# Reading a nanobody interface on ferrous iron transport protein A

The target is ferrous iron transport protein A from Eubacteriales, or possibly one domain of it: MERLVSLSGLKTGESAMITELLAQGAMYARLLDLGFTCGSRVCCLFSSALGNPRAYWVRGTVIALRHADAELVLCEAQPGEPEGEA

The starting binder is a nanobody (VHH): DVQLVESGGGVVQPGGSLRLSCVASGYTFGFYEMGWYRQAPGKEREKVAHIFSGGRTEYADSAKGRFTISRDESKNTVYLQMNSLRPEDTAAYYCRAIDLVQKLAYWGQGTLVTVSS

Modelled complex:
Amino acid sequence: MERLVSLSGLKTGESAMITELLAQGAMYARLLDLGFTCGSRVCCLFSSALGNPRAYWVRGTVIALRHADAELVLCEAQPGEPEGEA
Amino acid sequence: DVQLVESGGGVVQPGGSLRLSCVASGYTFGFYEMGWYRQAPGKEREKVAHIFSGGRTEYADSAKGRFTISRDESKNTVYLQMNSLRPEDTAAYYCRAIDLVQKLAYWGQGTLVTVSS
Repeated sequence: MERLVSLSGLKTGESAMITELLAQGAMYARLLDLGFTCGSRVCCLFSSALGNPRAYWVRGTVIALRHADAELVLCEAQPGEPEGEA
Repeated sequence: DVQLVESGGGVVQPGGSLRLSCVASGYTFGFYEMGWYRQAPGKEREKVAHIFSGGRTEYADSAKGRFTISRDESKNTVYLQMNSLRPEDTAAYYCRAIDLVQKLAYWGQGTLVTVSS
């Protein structure tokens, strides 16, 4: 059992650490070029009026991703975020 | 708790087909992404196919055109149809489920696929 969140599921103001890219080929390369690399922290800043695309802070820049592209980025839920013992 | 049980593995000749099944229990419908991964001896586990909660699919380059992931929500089951199998497809195949509400991911225990003449 692992603590995971999809980038597309981050709410405004939430952050997470990228752990896996589900993309292949050119889209994989594009996500890497934009700064979506394993181990990088990403923060959801805001969404467009239609909720798609959404803006993310990653490696010092703001990048807009459509929901379908953000789904390709898996992140680790913050360690200790549910502060309980269980 | 979510539990995943894979089945459908076996021994098949090159060019053959297998259909893997993964039955999930204890999860809430409509909130899971599901995927298939595989691990060959001496190699790291790699993704093969993924199906998102909305039904969109993604495949590793090695699987495109040969493998199809699908889901039957009425049976809490995800499938991997594997066609045109090759010896390099030999591996233990693992099902993965991601609960987007609880932010948890689960692994099955795996099913072995052997492709040899």

The site spans the target's N-terminal strand, the stretch from Glu20 to Gln24, and the region from Ala68 to Leu74, mixing leucines with glutamates. The nanobody meets it with CDR2, CDR3 and part of its framework. Numbering runs sequentially along each chain and follows no antibody scheme.

Every structure here is predicted, and every verdict on binding is computed from those structures rather than measured. Each design is built on and compared with the incumbent, the best design so far. All substitutions are in the binder.

## Arginine 96 to leucine, alanine 105 to tyrosine

Q: After these substitutions, how well is the nanobody predicted to bind?

A: Much less well, so the starting design stays. In CDR3, Arg96 forms salt bridges with the target's Glu2 and Glu20, while Ala105 makes a backbone hydrogen bond with target Glu2 and rests against target Leu4. The variant has no reliable pose. Lost charge, added bulk or both could be responsible.

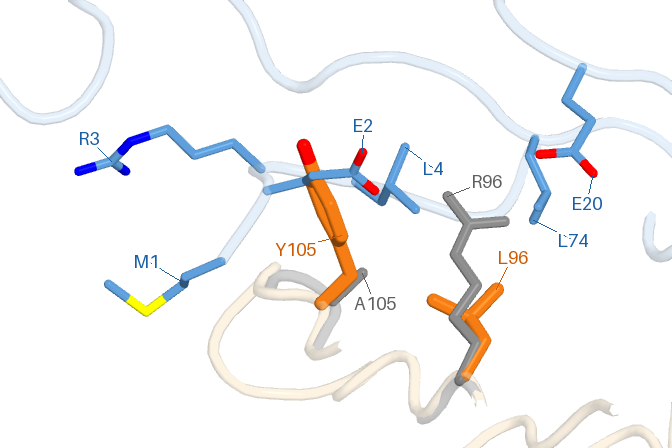
Leu96 and Tyr105 overlaid on the incumbent's pose near target Glu2, Leu4 and Glu20, with old side chains gray, new ones orange and target residues blue. Each close-up shows one of several predicted models, with close polar atoms joined by dashes; the text goes by what most predictions agree on, which may be fewer bonds.

## Arginine 96 to proline, alanine 105 to isoleucine

Q: Gain, loss or no change?

A: A large predicted loss, and the pair is dropped. Proline cannot replace the salt bridges and may distort the backbone, while branched isoleucine may crowd the target's Leu4. No dependable complex emerges to test either idea.

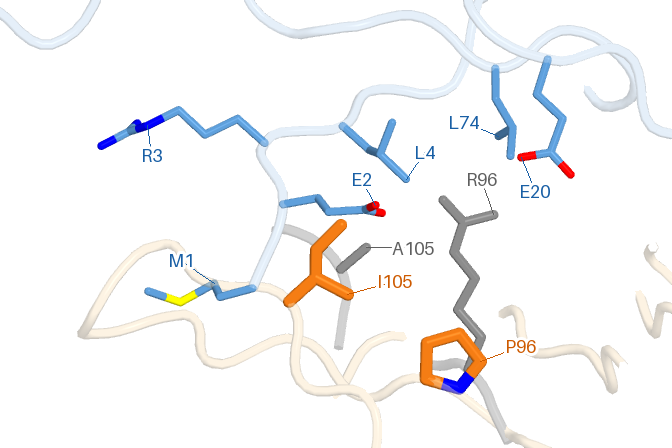
Pro96 and Ile105 overlaid on the incumbent's pose near target Glu2, Leu4 and Glu20.

## Arginine 96 to glycine, alanine 105 to tyrosine

Q: Does this pair improve binding, or is it a liability?

A: It is a severe predicted liability and is discarded, its placement uncertain. Glycine leaves the target's Glu2 and Glu20 without their positive partner. Since Tyr105 fares badly beside either leucine or glycine, the size of Arg96's replacement seems not to be the issue.

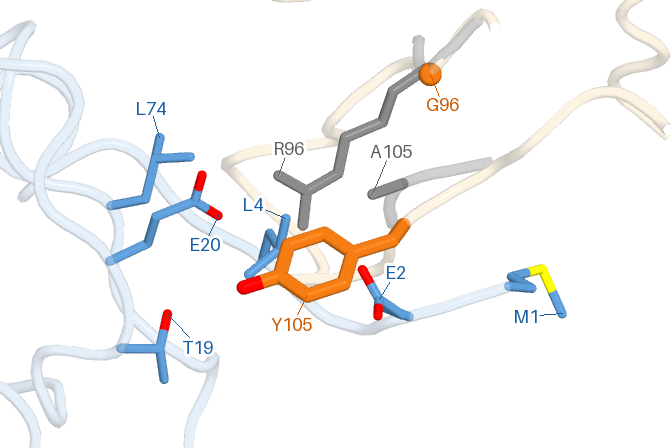
Gly96 and Tyr105 overlaid on the incumbent's pose near target Glu2, Leu4 and Glu20.

## Isoleucine 98 to tyrosine, lysine 103 to glutamine

Q: How well should the nanobody bind now?

A: Probably far less well, so the incumbent holds. In CDR3, Ile98 nestles against the target's Leu4 and Leu74. Lys103 lies against target Val5 and pairs its backbone with target Leu4. Tyrosine may overfill the leucine patch, and glutamine removes a charge, but the new contacts cannot be resolved.

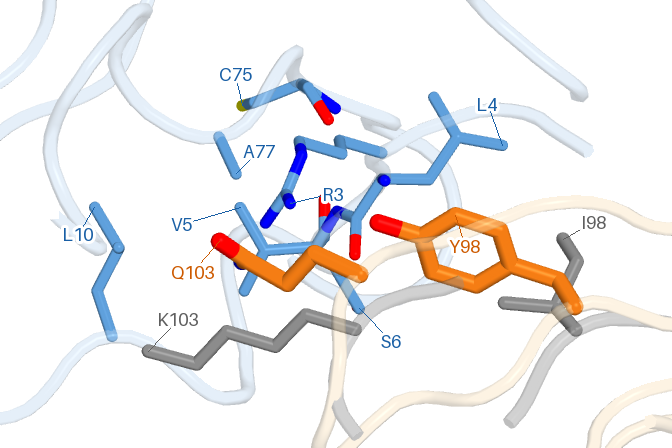
Tyr98 and Gln103 overlaid on the incumbent's pose near target Leu4, Val5 and Ser6.

## Glutamate 58 to aspartate, tyrosine 59 to arginine

Q: Is this a gain, a loss or neither?

A: A predicted loss, and neither substitution is kept. In CDR2, Glu58 leans on the target's Leu72, and Tyr59 just grazes target Gln24. Shorter aspartate may offer the leucine less surface, though the pose is too uncertain to exclude an effect from arginine.

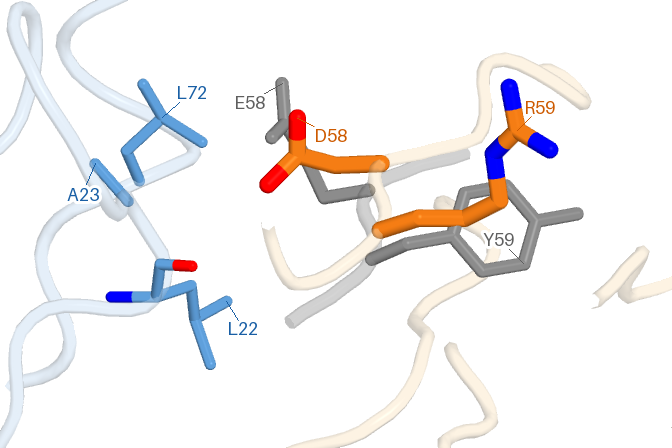
Asp58 and Arg59 with target Leu22, Ala23 and Leu72.

## Glutamate 33 to tyrosine, phenylalanine 52 to lysine

Q: Do these substitutions help binding or hinder it?

A: They are predicted to hinder it and are set aside. Glu33 in CDR1 sits near the target's like-charged Glu71, so removing it could help. However, Phe52 in CDR2 covers target Leu22, Glu71 and Leu72, and lysine probably suits those leucines poorly. The variant finds no convincing pose.

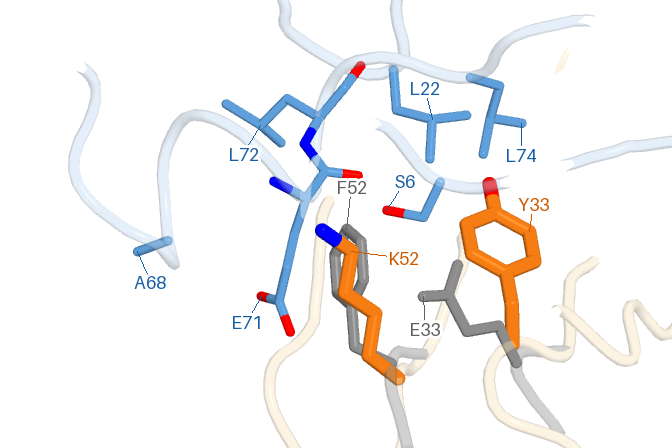
Tyr33 and Lys52 overlaid on the incumbent's pose near target Leu22, Glu71 and Leu72.

## Arginine 96 to glutamine, leucine 100 to glutamine

Q: With these two glutamines, how well does the nanobody bind?

A: Probably much less well, and the incumbent remains. Leu100 in CDR3 only brushes the target's Ser6, so suspicion falls on position 96. Glutamine can hydrogen-bond but cannot form salt bridges with target Glu2 and Glu20. No trustworthy complex is available to confirm this.

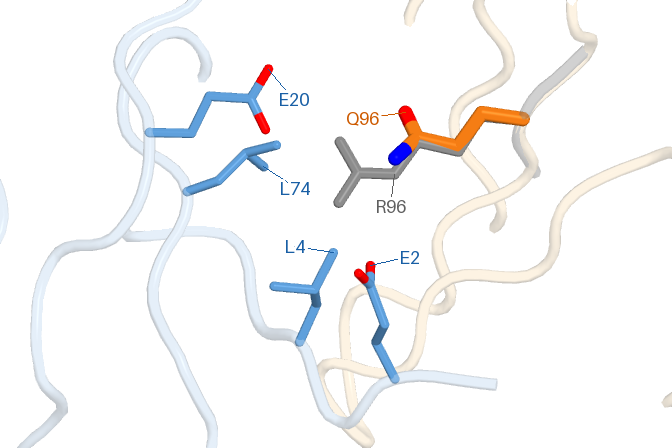
Gln96 overlaid on the incumbent's pose near target Glu2, Leu4 and Glu20.

## Leucine 100 to tyrosine, lysine 103 to leucine

Q: Gain, loss or no change from this pair?

A: A computed loss, so it goes no further. Leucine could in principle keep Lys103's backbone bond and its contact with the target's Val5, yet the binder's position becomes uncertain. The missing charge may matter, as may the new ring near target Ser6.

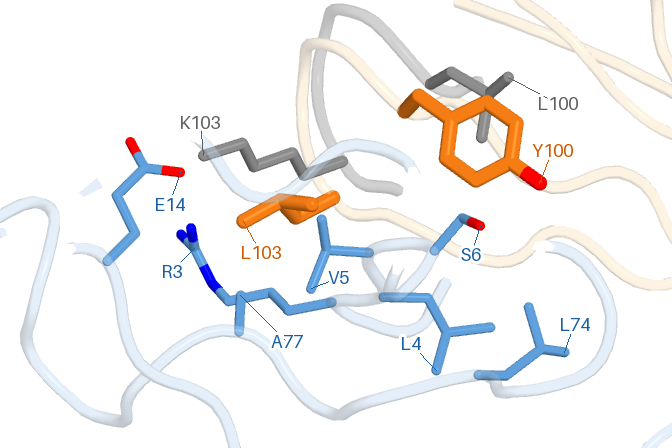
Tyr100 and Leu103 overlaid on the incumbent's pose near target Leu4, Val5 and Ser6.

## Leucine 104 to asparagine, alanine 105 to lysine

Q: Is this pair an improvement or a liability?

A: A predicted liability, and it is not retained. Leu104 in CDR3 lies against the target's Met1 and Arg3, and asparagine offers them less nonpolar surface. Lysine might suit target Glu2 but is far longer than alanine. With no settled pose, these remain inferences.

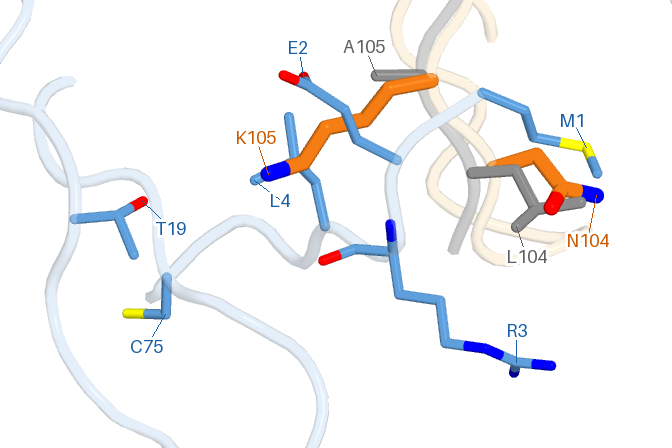
Asn104 and Lys105 overlaid on the incumbent's pose near target Met1, Glu2, Arg3 and Leu4.

## Leucine 100 to serine, lysine 103 to leucine

Q: After these substitutions, how does binding compare?

A: It is probably weaker, and the starting design stands. Again no clear pose appears. Leu103 now accompanies a loss with both a large and a small residue at 100, which suggests that lysine matters beside the target's Val5, although both designs also give up Leu100.

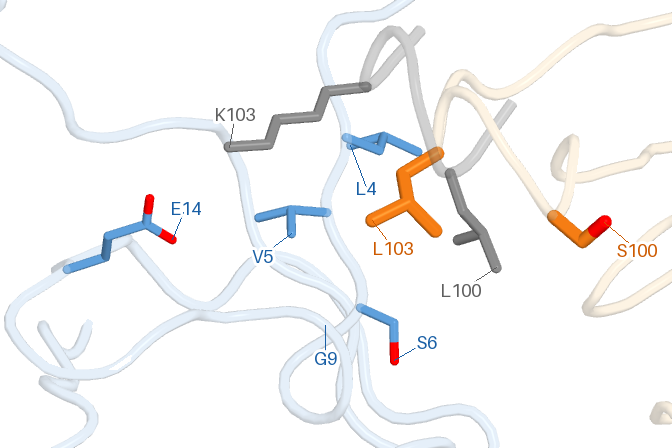
Ser100 and Leu103 with target Leu4, Val5, Ser6 and Glu14.

## Glutamate 58 to glutamine, lysine 103 to arginine

Q: Gain, loss or no change here?

A: A large predicted gain, and this design becomes the incumbent. Arg103 keeps the backbone bond to the target's Leu4 and the contact with Val5. It also reaches target Ala77, hydrogen-bonds to the backbone of target Gly9 and forms a salt bridge with target Glu14. Its long side chain and broad, positive tip seem well suited to serving several partners.

Gln58 only skims the target's Leu22, Ala23, Gln24 and Leu72, but removes a negative charge near an acidic surface. Elsewhere, binder Trp107 gains a hydrogen bond to target Glu2, and binder Lys47 loses one to the backbone of target Leu21. The contacts point toward arginine, but neither substitution is tested alone.

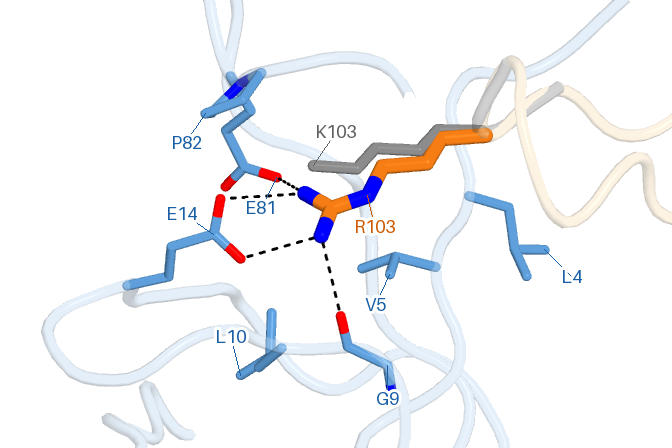
Arg103 with target Leu4, Val5, Gly9 and Glu14.

## Phenylalanine 52 to valine, leucine 104 to valine

Q: Do two valines improve binding, or are they a liability?

A: They are a major predicted liability and are dropped. In the incumbent, Phe52 covers the target's Leu22 and Glu71, and Leu104 meets target Met1 and Arg3. Valine is nonpolar too but may fall short at either spot. The resulting pose is unreliable.

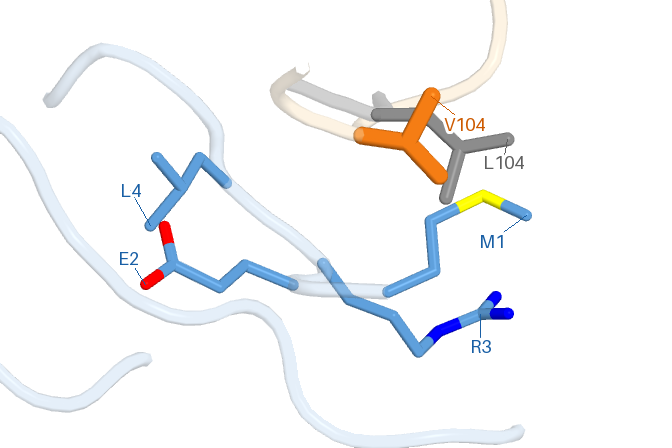
Val104 with target Met1, Glu2, Arg3 and Leu4.

## Glutamate 33 to proline, glutamine 102 to threonine

Q: With this pair in place, how well does the nanobody bind?

A: Probably better, and both substitutions pass into a new incumbent. Neither old residue has a steady target contact in the preceding incumbent. Pro33 now lightly touches the target's Leu22, and Thr102 in CDR3 adds a backbone hydrogen bond to target Arg3. Threonine favors extended backbones and may steady this stretch, while proline removes another negative charge.

Binder Lys47 shifts its hydrogen bond from the backbone of target Leu22 back to Leu21. Target Glu2 loses both its salt bridge with binder Arg96 and its hydrogen bond with binder Trp107. With such mixed changes, the contacts only partly explain the gain.

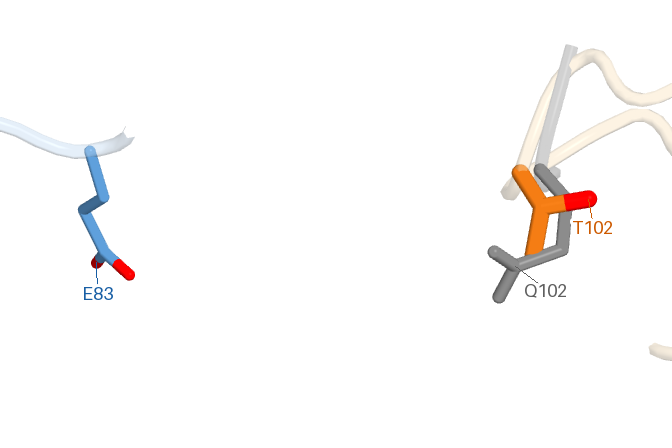
Thr102 with target Glu83.

## Proline 33 to lysine, arginine 96 to glutamate

Q: Is the result a gain, a loss or no change?

A: A steep predicted loss, so the incumbent stays. Arg96 still pairs with the target's Glu20, which glutamate would be expected to repel. Lysine also brings a charge to where Pro33 grazes target Leu22. No credible complex forms in the prediction.

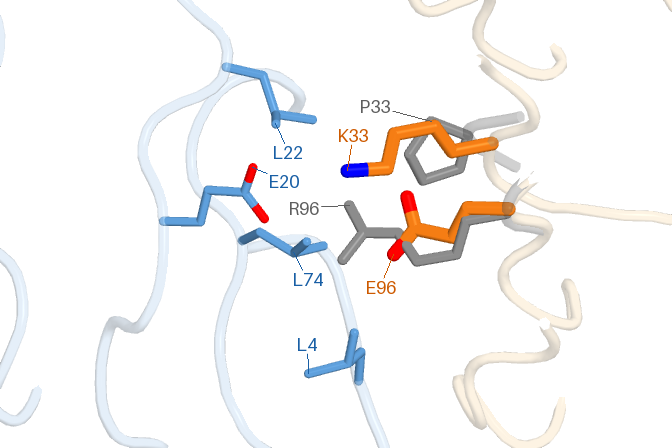
Lys33 and Glu96 overlaid on the incumbent's pose near target Glu20 and Leu22.

## Proline 33 to tyrosine, serine 53 to glycine

Q: Do these substitutions help or harm binding?

A: They are predicted to harm it greatly and are discarded. Pro33 has only a faint contact with the target's Leu22, and Ser53 in CDR2 has no steady one, so the contacts explain little. Added bulk or looser loops might account for the uncertain pose.

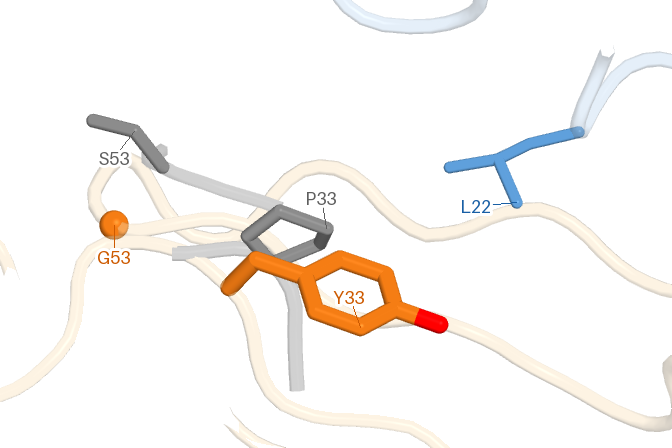
Tyr33 and Gly53 with target Leu22.

## Phenylalanine 52 to tryptophan, leucine 104 to proline

Q: After this pair, how well should the nanobody bind?

A: Probably far less well, leaving the incumbent in place. Tryptophan may be too large for Phe52's seat on the target's Leu22, Glu71 and Leu72. Proline gives up Leu104's reach toward target Met1 and Arg3 and may kink the paired backbone. The pose is too doubtful to tell.

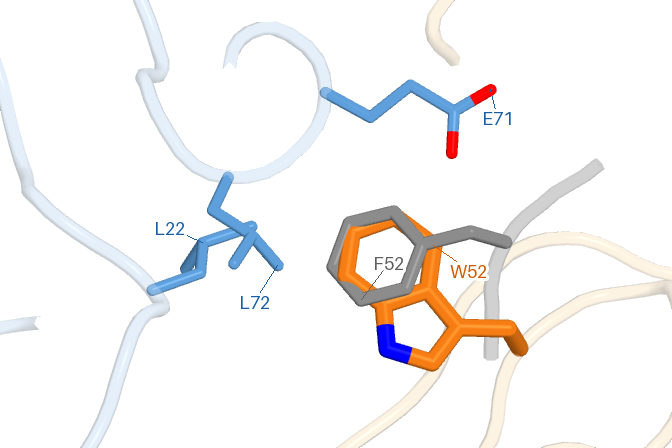
Trp52 with target Leu22, Glu71 and Leu72.

## Isoleucine 98 to valine, leucine 104 to lysine

Q: Gain, loss or no change from these substitutions?

A: A large predicted loss, and neither is kept. Valine trims the side chain that meets the target's Leu4 and Leu74, while lysine puts a positive charge beside target Arg3. Either could explain why the binder cannot be placed reliably.

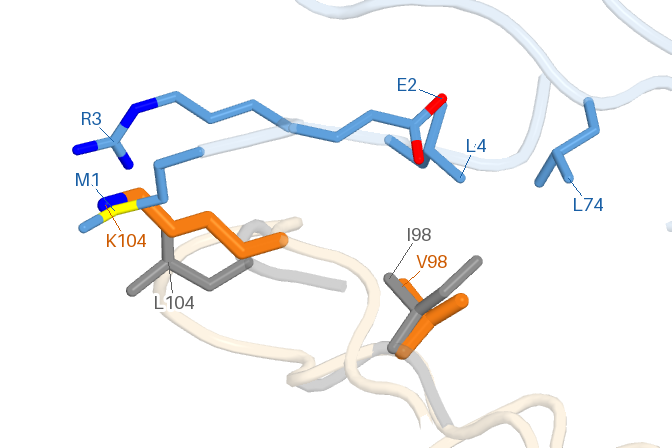
Val98 and Lys104 overlaid on the incumbent's pose near target Arg3, Leu4 and Leu74.

## Arginine 96 to tyrosine, arginine 103 to histidine

Q: Does this pair improve binding, or is it a liability?

A: It is a serious predicted liability, and the incumbent holds. Tyrosine cannot form a salt bridge with the target's Glu20. Histidine, shorter and mostly neutral, is unlikely to reproduce Arg103's links to target Gly9 and Glu14. No firm pose emerges.

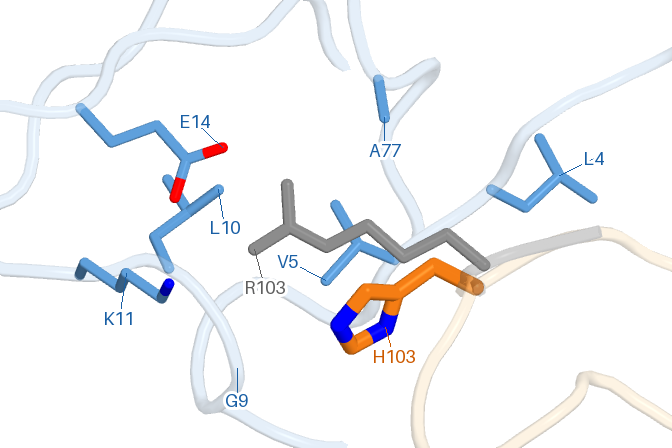
His103 with target Leu4, Val5, Gly9 and Glu14.

## The best design and what the target wants

The best design carries glutamate 33 to proline, glutamate 58 to glutamine, glutamine 102 to threonine and lysine 103 to arginine: DVQLVESGGGVVQPGGSLRLSCVASGYTFGFYPMGWYRQAPGKEREKVAHIFSGGRTQYADSAKGRFTISRDESKNTVYLQMNSLRPEDTAAYYCRAIDLVTRLAYWGQGTLVTVSS

It is predicted to bind far better than the start, with moderate confidence in its interface.

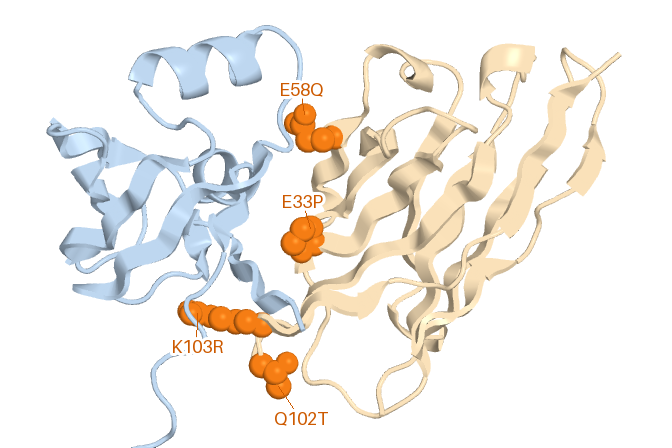
The whole final complex, with the target pale blue, the binder pale orange and the side chains that differ from the start as orange spheres.

Because substitutions come in pairs, preferences at single positions are inferences. The predictions favor positive side chains facing the target's glutamates: binder Arg96 at Glu20, Arg103 at Glu14 and the unvaried Arg56 at Glu71. They also favor a CDR3 that runs along the target's N-terminal strand, with backbone hydrogen bonds from binder Thr102, Arg103 and a small Ala105.

Nonpolar contacts appear to need a close fit: binder Phe52 on target Leu22 and Leu72, Ile98 on target Leu4 and Leu74, and Leu104 on target Met1 and Arg3. Binder Tyr37, Lys47 and His50, never varied, hold the stretch from target Glu20 to Leu22. Uncharged Pro33 and Gln58 suit the binder's side of the interface in the best design.

The predictions argue against removing the positive charge at binder position 96 or 103, enlarging 105, placing tyrosine or lysine at 33, or replacing Phe52, Ile98 or Leu104, even with similar residues.